User: The target is a plant small ubiquitin-related modifier (SUMO).

Target sequence: MTNLPSAATTPVVEKKPAVHESSHVNLKVKSQDGTETPFKIKWTSPLEVLMREYCTQMSLELNSIVFLLDGRPIRAHQTPDQLEMEDGDLIDAMLHQTGGAII

Starting nanobody, numbered sequentially: EVQLVESGGGLVQAGDSLRLSCTASGRTFGIYVVAWFRQAPGKEREFVSVIRLSGGRTDYADSVRGRFSISADSAKNTVYLQMNSLKPEDTAVYYCAVTKYIIASDDLGEDDLDHWGQGTQVTVSS

Co-folded model of the target and the binder:
């Protein structure tokens, strides 16, 4: 008797011992106007890559923005893995200088 | 629900050119990148080319760099892959895929894309 493939496929092994199921994490960056921009970044990539891409998309200077996770500044060399981030985590992007007009 | 339809595949001879099209419909707003991947029989799917729709920045796999060119026509919701100087090793099913996420990485993998087309066959005879 040949085994017929069932409609129910079990492609995913439950891998609770593994750190992550995919090579990347889905994050959001929230600007001061409340806009959330979705990002994908590798768990092992320095968050500088995300910071630079955000500033490119927003036409901002990298040194003009402080990026915060749970109110704490993120340093450029840190990775999502090191910060123990999760899918859907929110990074706040705040202007370094807070004297200008709020748009 | 983005729907992607590839077209333009076919049978050609080595040295020929072919242009593939990927047309998006449905909820297309916010698509950030469009990429082409290909899968030859018995092989894993591999990256071919990508275009970032904001700014038009492009990249290519080394195996196709200088021969393939990706471009976009935003008015038609269509991305093209111009394939020149085709070789038998370019024979594959070509897929377009998209994501609405900004990719903060130098490398683009399959798991970075959220929506995939059904693919179009390209066969290059020697």
């Amino acid at each position: 008797m040949t085994n017929l493939p069932s409609a129910a496929t079990t492609p995913v092994v439950e891998k609770k011992p593994a750190v992550h199921e995919s090579s990347h994490v889905n994050l959001k960056v929230k600007s001061q106007d409340g806009t959330e921009t979705p990002f994908k970044i590798k768990w092992t990539s320095p968050l500088e890559v995300l910071m630079r891409e955000y500033c490119t998309q927003m036409s901002l200077e990298l040194n003009s923005i402080v990026f915060l996770l749970d109110g704490r500044p993120i340093r450029a060399h840190q990775t999502p893995d090191q910060l123990e981030m999760e899918d859907g985590d929110l990074i706040d992007a705040m202007l370094h200088q807070t004297g200008g007009a709020i748009i | 629900e983005v729907q992607l339809v590839e077209s333009g595949g076919g049978l050609v001879q080595a040295g020929d050119s072919l242009r593939l099209s990927c047309t998006a419909s449905g909820r297309t707003f916010g698509i950030y990148v469009v990429a082409w991947f290909r899968q030859a029989p018995g092989k894993e799917r591999e990256f071919v080319s990508v275009i970032r729709l904001s700014g038009g920045r492009t990249d290519y796999a080394d195996s196709v760099r200088g021969r393939f060119s990706i471009s976009a026509d935003s008015a038609k919701n269509t991305v093209y892959l111009q394939m020149n100087s085709l070789k038998p090793e370019d024979t594959a099913v070509y897929y377009c895929a998209v994501t609405k996420y900004i990719i903060a990485s130098d490398d683009l993998g399959e798991d970075d894309l959220d929506h995939w087309g059904q693919g179009t066959q390209v066969t290059v005879s020697s």

Expert: All structures and binding outcomes here are computed, and none has been checked by experiment.

User: What do Tyr101→Gln and Ile103→Tyr do in the binder's CDR3?

Expert: Predicted affinity falls sharply. In the starting design, Tyr101 rests against target Asn26, Pro38, Phe39 and Lys40, and Ile103 against Lys40. The variant has no reliable pose to show which substitution is responsible, and the start remains the incumbent.

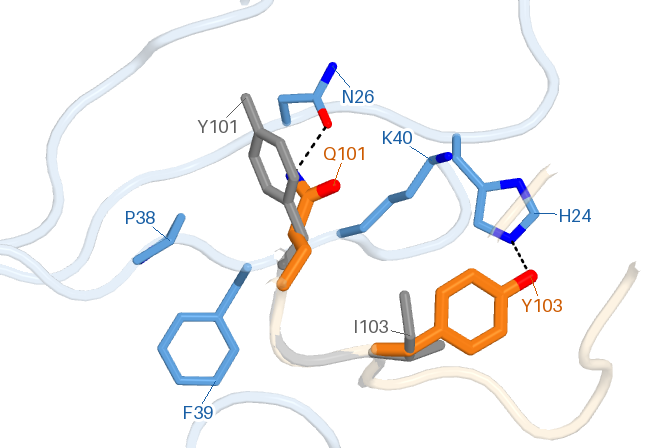
Tyr101→Gln and Ile103→Tyr near target Asn26, Pro38, Phe39 and Lys40, with old side chains gray, new ones orange and target residues blue. The close-ups each come from a single predicted structure, whose polar contacts are dashed; some don't hold up in repeat predictions, and the text doesn't count them.

User: And Ile102→Val with Ala104→Phe, in the same loop?

Expert: Computed binding goes far down. Binder Ile102 and Ala104 form backbone hydrogen bonds to a target strand, at Pro38 and Lys40, and Ala104 fits against target Ile41, Val49 and Leu50. Phenylalanine may be too bulky there, but no dependable pose confirms it.

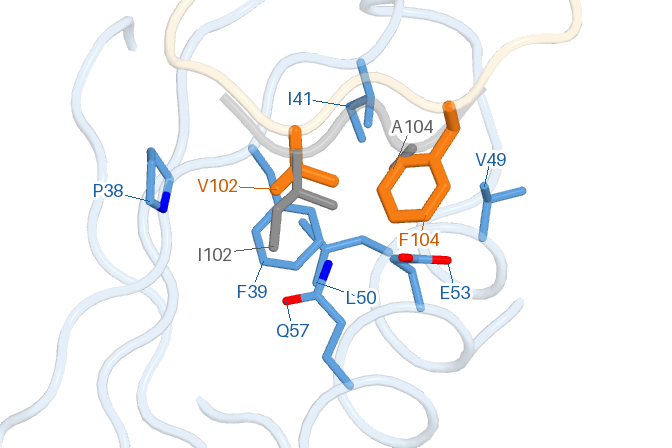
Ile102→Val and Ala104→Phe beside target Phe39, Ile41, Val49 and Leu50.

User: What about Tyr101→Leu alone?

Expert: It is predicted to impair binding severely, leaving no trustworthy pose. Leucine apparently cannot stand in for tyrosine over target Asn26, Pro38, Phe39 and Lys40, so being hydrophobic seems not to be enough.

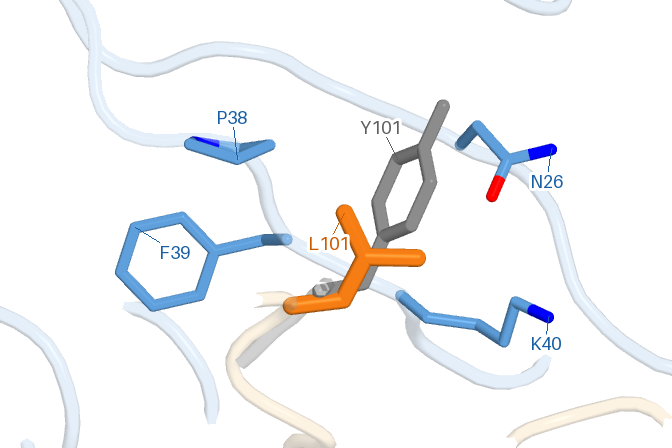
Tyr101→Leu near target Asn26, Pro38, Phe39 and Lys40.

User: How does Ile102→Leu fare?

Expert: Predicted affinity rises, and this design becomes the incumbent. Leucine keeps the backbone bonds and the packing on target Thr37, Phe39 and Gln57, but no longer touches Glu53. Binder Tyr32 gains contact with target Pro38. Branching farther from the backbone may let the side chain settle better between the target's strand and helix.

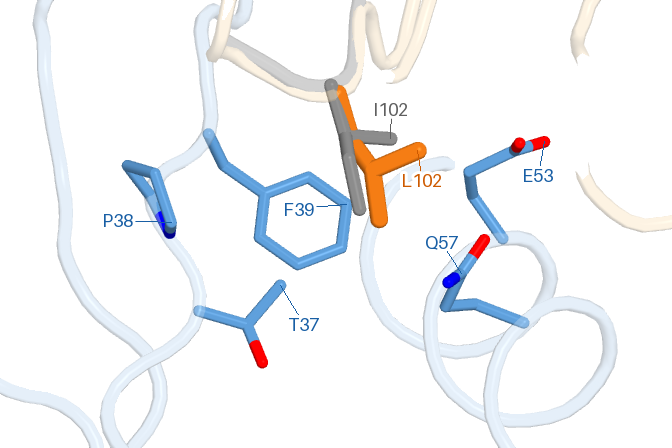
Ile102→Leu among target Thr37, Phe39, Glu53 and Gln57.

User: What happens with Asp107→Trp in CDR3?

Expert: Predicted affinity decreases. The aspartate's salt bridge to target Lys42 gives way to ring packing on His24 and Lys42, and binder Asp112 gains packing on His24. The charge pair is probably worth more on this polar patch, and the incumbent keeps it.

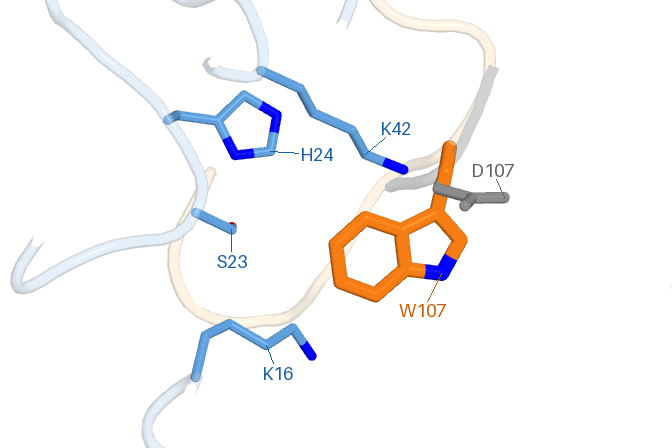
Asp107→Trp near target His24 and Lys42, with the old binder laid onto the new pose.

User: And Arg57→Tyr in CDR2, together with Tyr101→Ile?

Expert: The pair is computed to be very unfavorable. Binder position 57 loses its salt bridge to target Glu53, and Ile101 retains only target Lys40 from the tyrosine's broad footprint. Binder Tyr32, Leu102 and Ile103 also shed contacts, suggesting a generally looser interface.

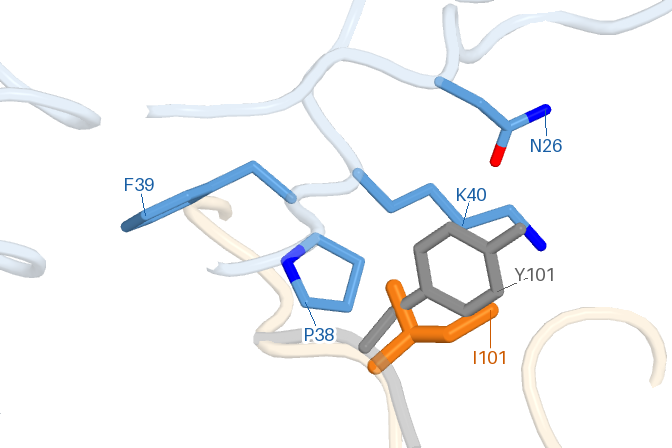
Tyr101→Ile beside target Asn26, Pro38, Phe39 and Lys40.

User: What of Thr99→Ile with Ala104→Phe?

Expert: Predicted affinity drops steeply, and the binder cannot be placed with confidence. In CDR3, Thr99 only grazes target Lys40, whereas Ala104 sits against Ile41, Val49 and Leu50. Crowding by phenylalanine is plausible, though it is not tested alone.

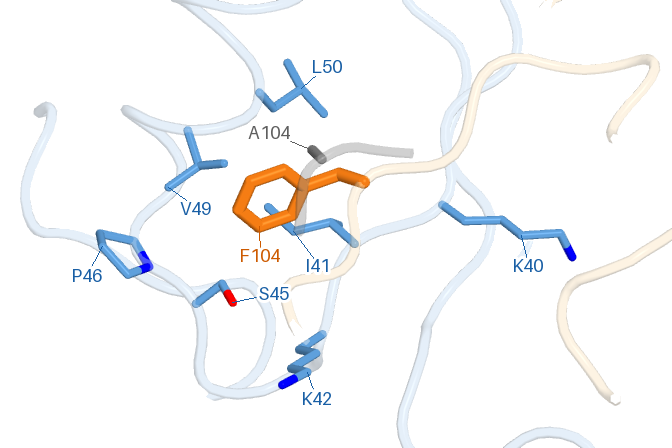
Ala104→Phe near target Ile41, Val49 and Leu50, with the variant laid onto the earlier design's pose.

User: How about Arg57→Glu with Ala104→Val?

Expert: Together they are predicted to impair binding greatly. Valine keeps alanine's contacts and adds target Phe39 and Glu53, while binder Ser105 and Asp107 gain hydrogen bonds to target His24. However, binder Leu102 leaves target Thr37 and the salt bridge from position 57 disappears. Glutamate may also be repelled by the former partner, target Glu53.

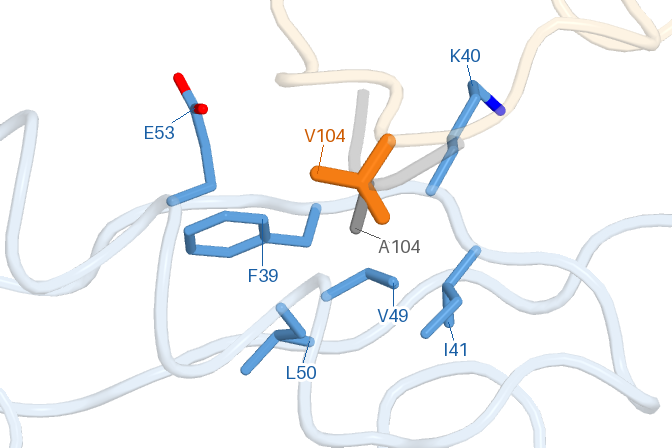
Ala104→Val among target Phe39, Ile41, Val49, Leu50 and Glu53.

User: And Leu102→Thr with Ala104→Phe?

Expert: Computed binding goes down heavily, with no credible pose. Threonine offers target Phe39 less nonpolar surface than leucine does, and phenylalanine needs much more room than alanine. Either could upset the backbone pairing with the target.

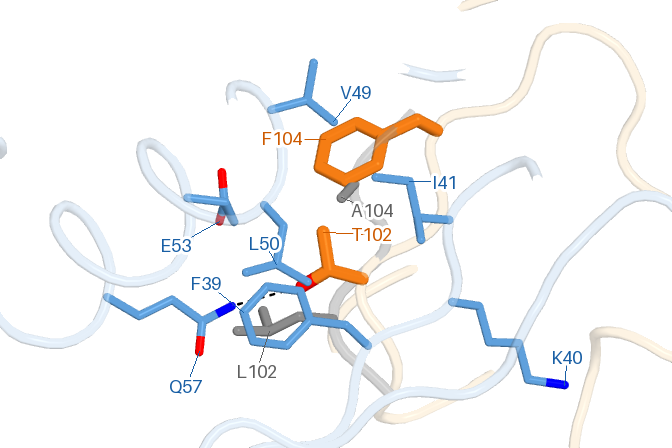
Leu102→Thr and Ala104→Phe near target Phe39, Ile41, Val49 and Leu50.

User: What do Leu102→Gln and Ala104→Trp give?

Expert: A large fall in predicted affinity. The pose is too uncertain to read, but a polar amide replaces the leucine lying on target Phe39, and the largest side chain takes alanine's place by Val49 and Leu50. Both may be poor fits.

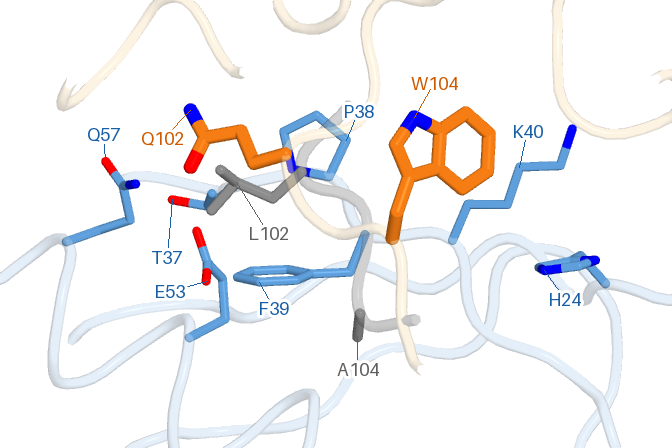
Leu102→Gln and Ala104→Trp near target Pro38, Phe39, Lys40 and Gln57.

User: What about Tyr101→Trp with Ser105→Thr?

Expert: This design is computed to be strongly unfavorable. Tryptophan touches the same target residues as tyrosine. Where binder Ser105 only skims target Lys42 and Val49, threonine hydrogen-bonds to His24 and packs against Ile41 and Lys42. These contacts do not explain the decline.

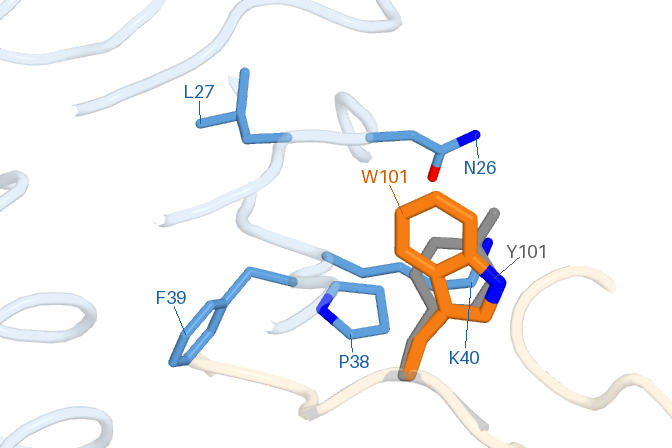
Tyr101→Trp against target Asn26, Pro38, Phe39 and Lys40.

User: And Leu102→Ile with Ala104→Val?

Expert: Predicted affinity decreases, so the incumbent stands. The backbone bonds survive, Ile102 trades target Thr37 for Glu53, and Val104 again adds Phe39 and Glu53. Binder Ser105 also engages target His24 and Lys42. Since this undoes the favorable leucine substitution, valine's own effect is unclear.

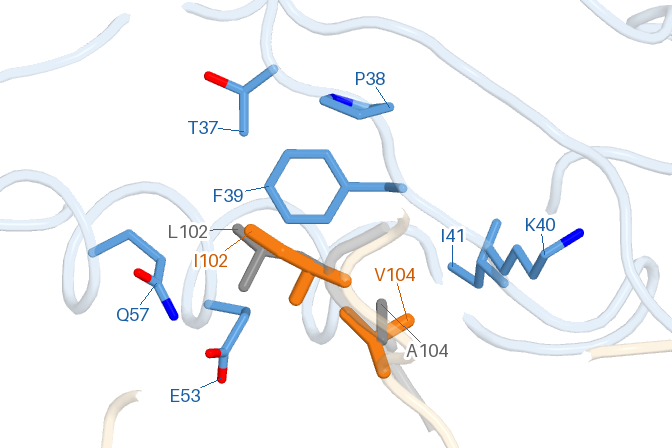
Leu102→Ile and Ala104→Val beside target Phe39, Ile41, Glu53 and Gln57.

User: How do Tyr101→Thr and Leu102→Tyr fare?

Expert: Computed binding goes down sharply, and no convincing pose emerges. A tyrosine ring may not fit leucine's space between target Phe39 and Gln57, but the simultaneous change at binder position 101 leaves the cause open.

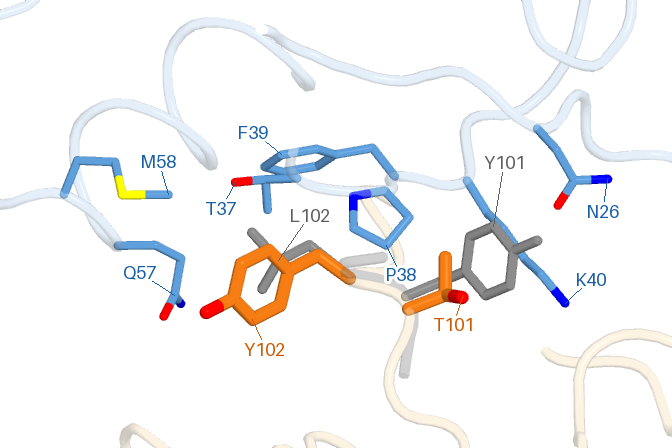
Tyr101→Thr and Leu102→Tyr near target Asn26, Pro38, Phe39 and Gln57.

User: What about Gly55→Arg in CDR2 with Thr99→Ser?

Expert: They are predicted to improve binding, and both enter the incumbent. Glycine has no lasting target contact, while arginine reaches target Gln57 and hydrogen-bonds to Ser59. Ser99, like threonine, only brushes target Lys40. Elsewhere, binder Asp111 gains packing on target His24 and a salt bridge to Lys42, and binder Asp112 a backbone hydrogen bond to Lys40. Arginine's reach may help, though neither substitution is isolated.

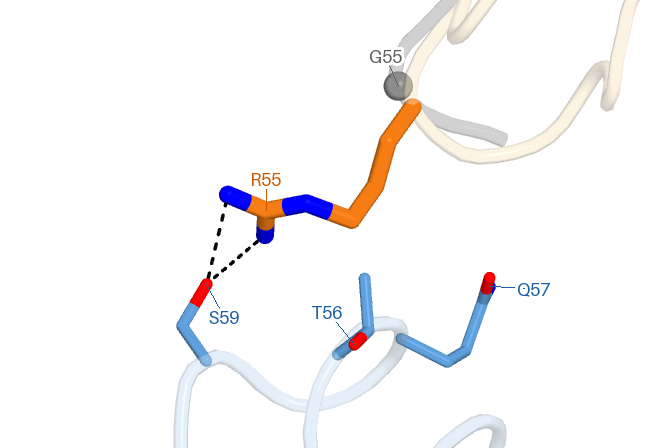
Gly55→Arg near target Thr56, Gln57 and Ser59, with the old binder laid onto the new pose.

User: And Arg57→Asp by itself?

Expert: Predicted affinity falls. Arginine pairs with target Glu53 and leans on Thr56, and aspartate does neither. Binder Arg55 picks up Thr56, but the new contacts of binder Asp111 and Asp112 vanish. Tyrosine and glutamate lose the salt bridge too, suggesting that a long, positive side chain suits this position. Arg57 stays.

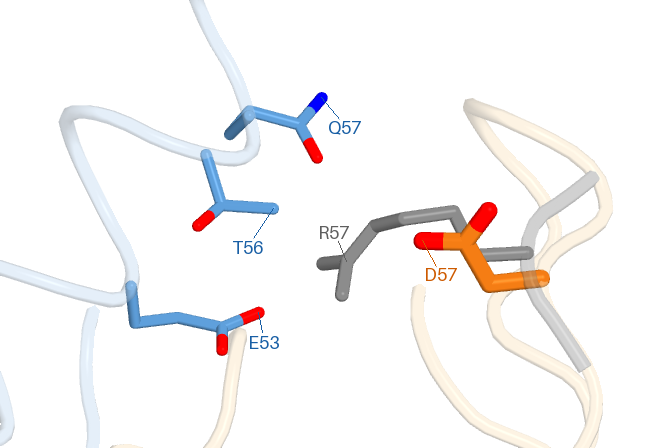
Arg57→Asp near target Glu53, Thr56 and Gln57.

User: What comes of Tyr101→Thr with Asp112→Trp in CDR3?

Expert: Predicted affinity is essentially unchanged, and the incumbent is retained. Threonine keeps target Pro38, Phe39 and Lys40 but loses tyrosine's packing and hydrogen bond at Asn26. Trp112 gives up a hydrogen bond to target His24 and spreads over His24, Lys40, Ile41 and Lys42, while binder Ile103 and Asp111 lose contacts. Gains may offset losses, and tyrosine is evidently replaceable in this combination.

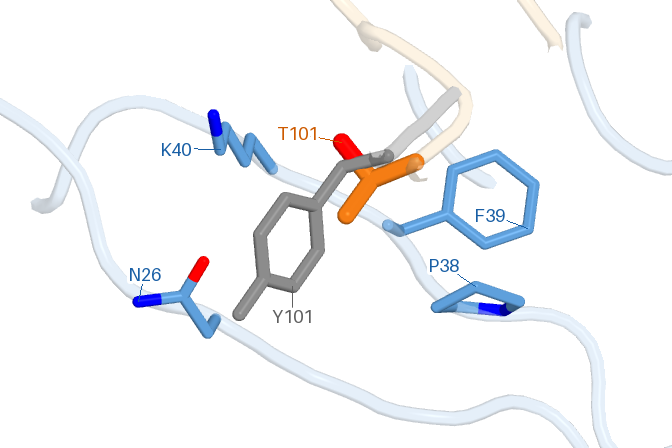
Tyr101→Thr beside target Asn26, Pro38, Phe39 and Lys40.

User: And Ile103→Lys with Asp114→Leu, both in CDR3?

Expert: They are predicted to impair binding drastically, with no reliable pose. Target Lys40 normally has binder Ile103 packed against it and binder Asp114 as its salt-bridge partner. Adding a positive neighbor while removing the negative one probably makes its surroundings repulsive.

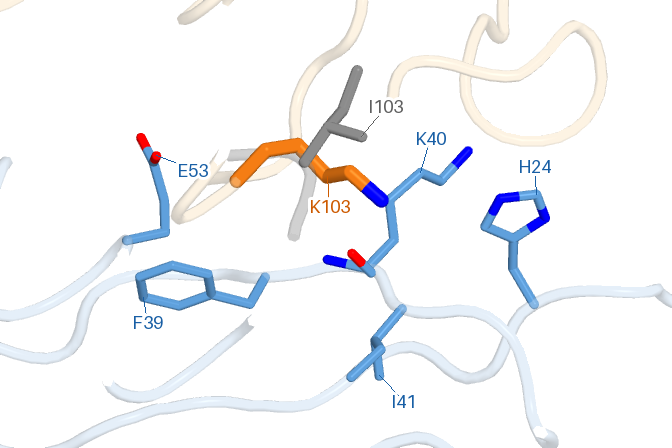
Ile103→Lys near target Phe39, Lys40 and Ile41, with the variant laid onto the earlier design's pose.

User: How does Leu53→Phe in CDR2 do with Ser105→Ala?

Expert: Computed binding goes up, making this the incumbent. Binder position 53, previously without steady contact, forms a backbone hydrogen bond to target Gln57. Binder Arg55 and Arg57 also bond to that glutamine, while binder Ser54 lets go of it, and Leu102 and Asp111 lose some packing. Ala105, like serine, hardly meets target Val49. The benefit may come from CDR2 resettling, but neither substitution can be credited alone.

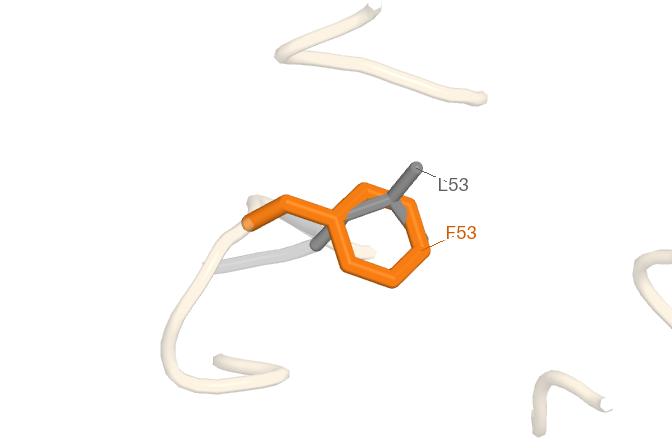
Leu53→Phe, with no target residue close enough to be drawn.

User: What about Lys100→Arg in CDR3?

Expert: Predicted affinity holds about level. Both side chains are positive and only graze target Pro38, so the interface probably changes little. Lys100 stays.

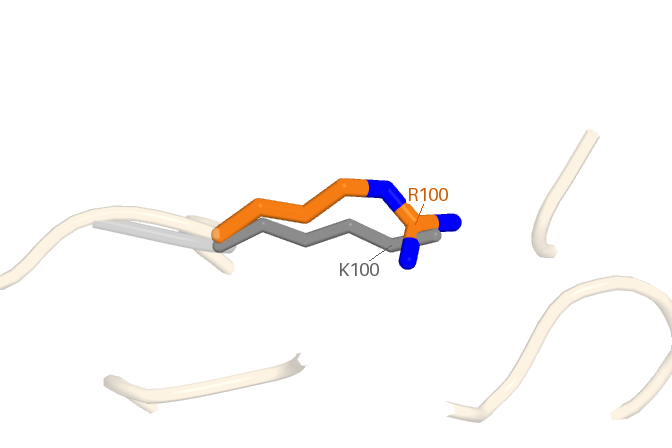
Lys100→Arg, with no target residue near enough to show.

User: Which design is best overall?

Expert: The incumbent carrying Leu53→Phe, Gly55→Arg, Thr99→Ser, Ile102→Leu and Ser105→Ala. Its predicted binding is far better than the start's, and its interface is modelled with confidence.

Final sequence: EVQLVESGGGLVQAGDSLRLSCTASGRTFGIYVVAWFRQAPGKEREFVSVIRFSRGRTDYADSVRGRFSISADSAKNTVYLQMNSLKPEDTAVYYCAVSKYLIAADDLGEDDLDHWGQGTQVTVSS

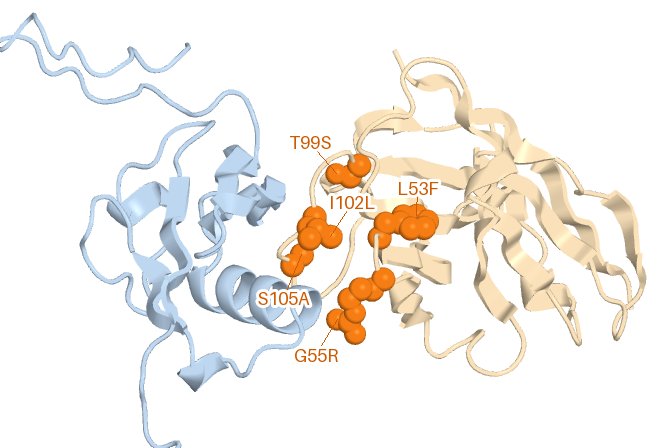
The whole final complex, with the target pale blue, the binder pale orange and side chains that differ from the start as orange spheres.

User: What does this target want from a binder?

Expert: The predictions favor a CDR3 that pairs its backbone with the target strand at Pro38 and Lys40. Leucine is preferred to isoleucine at binder position 102, against target Phe39. Alanine is the safest choice at 104, facing target Ile41, Val49 and Leu50, since every design with something larger scores lower, though always alongside another substitution. Tyrosine suits 101, where only threonine paired with Trp112 matches it, and Ile103 packs on target Lys40.

Around that core, the predictions favor complementary charges and hydrogen bonds: binder aspartates for target Lys40, Lys42 and His24, binder Arg52 and Arg57 for target Glu53, and CDR2 bonds to target Thr56, Gln57 and Ser59. They argue against bulky rings at binder position 104, acids at 57, losing the negative partners of the target's lysines, and assuming that extra contacts mean a better design.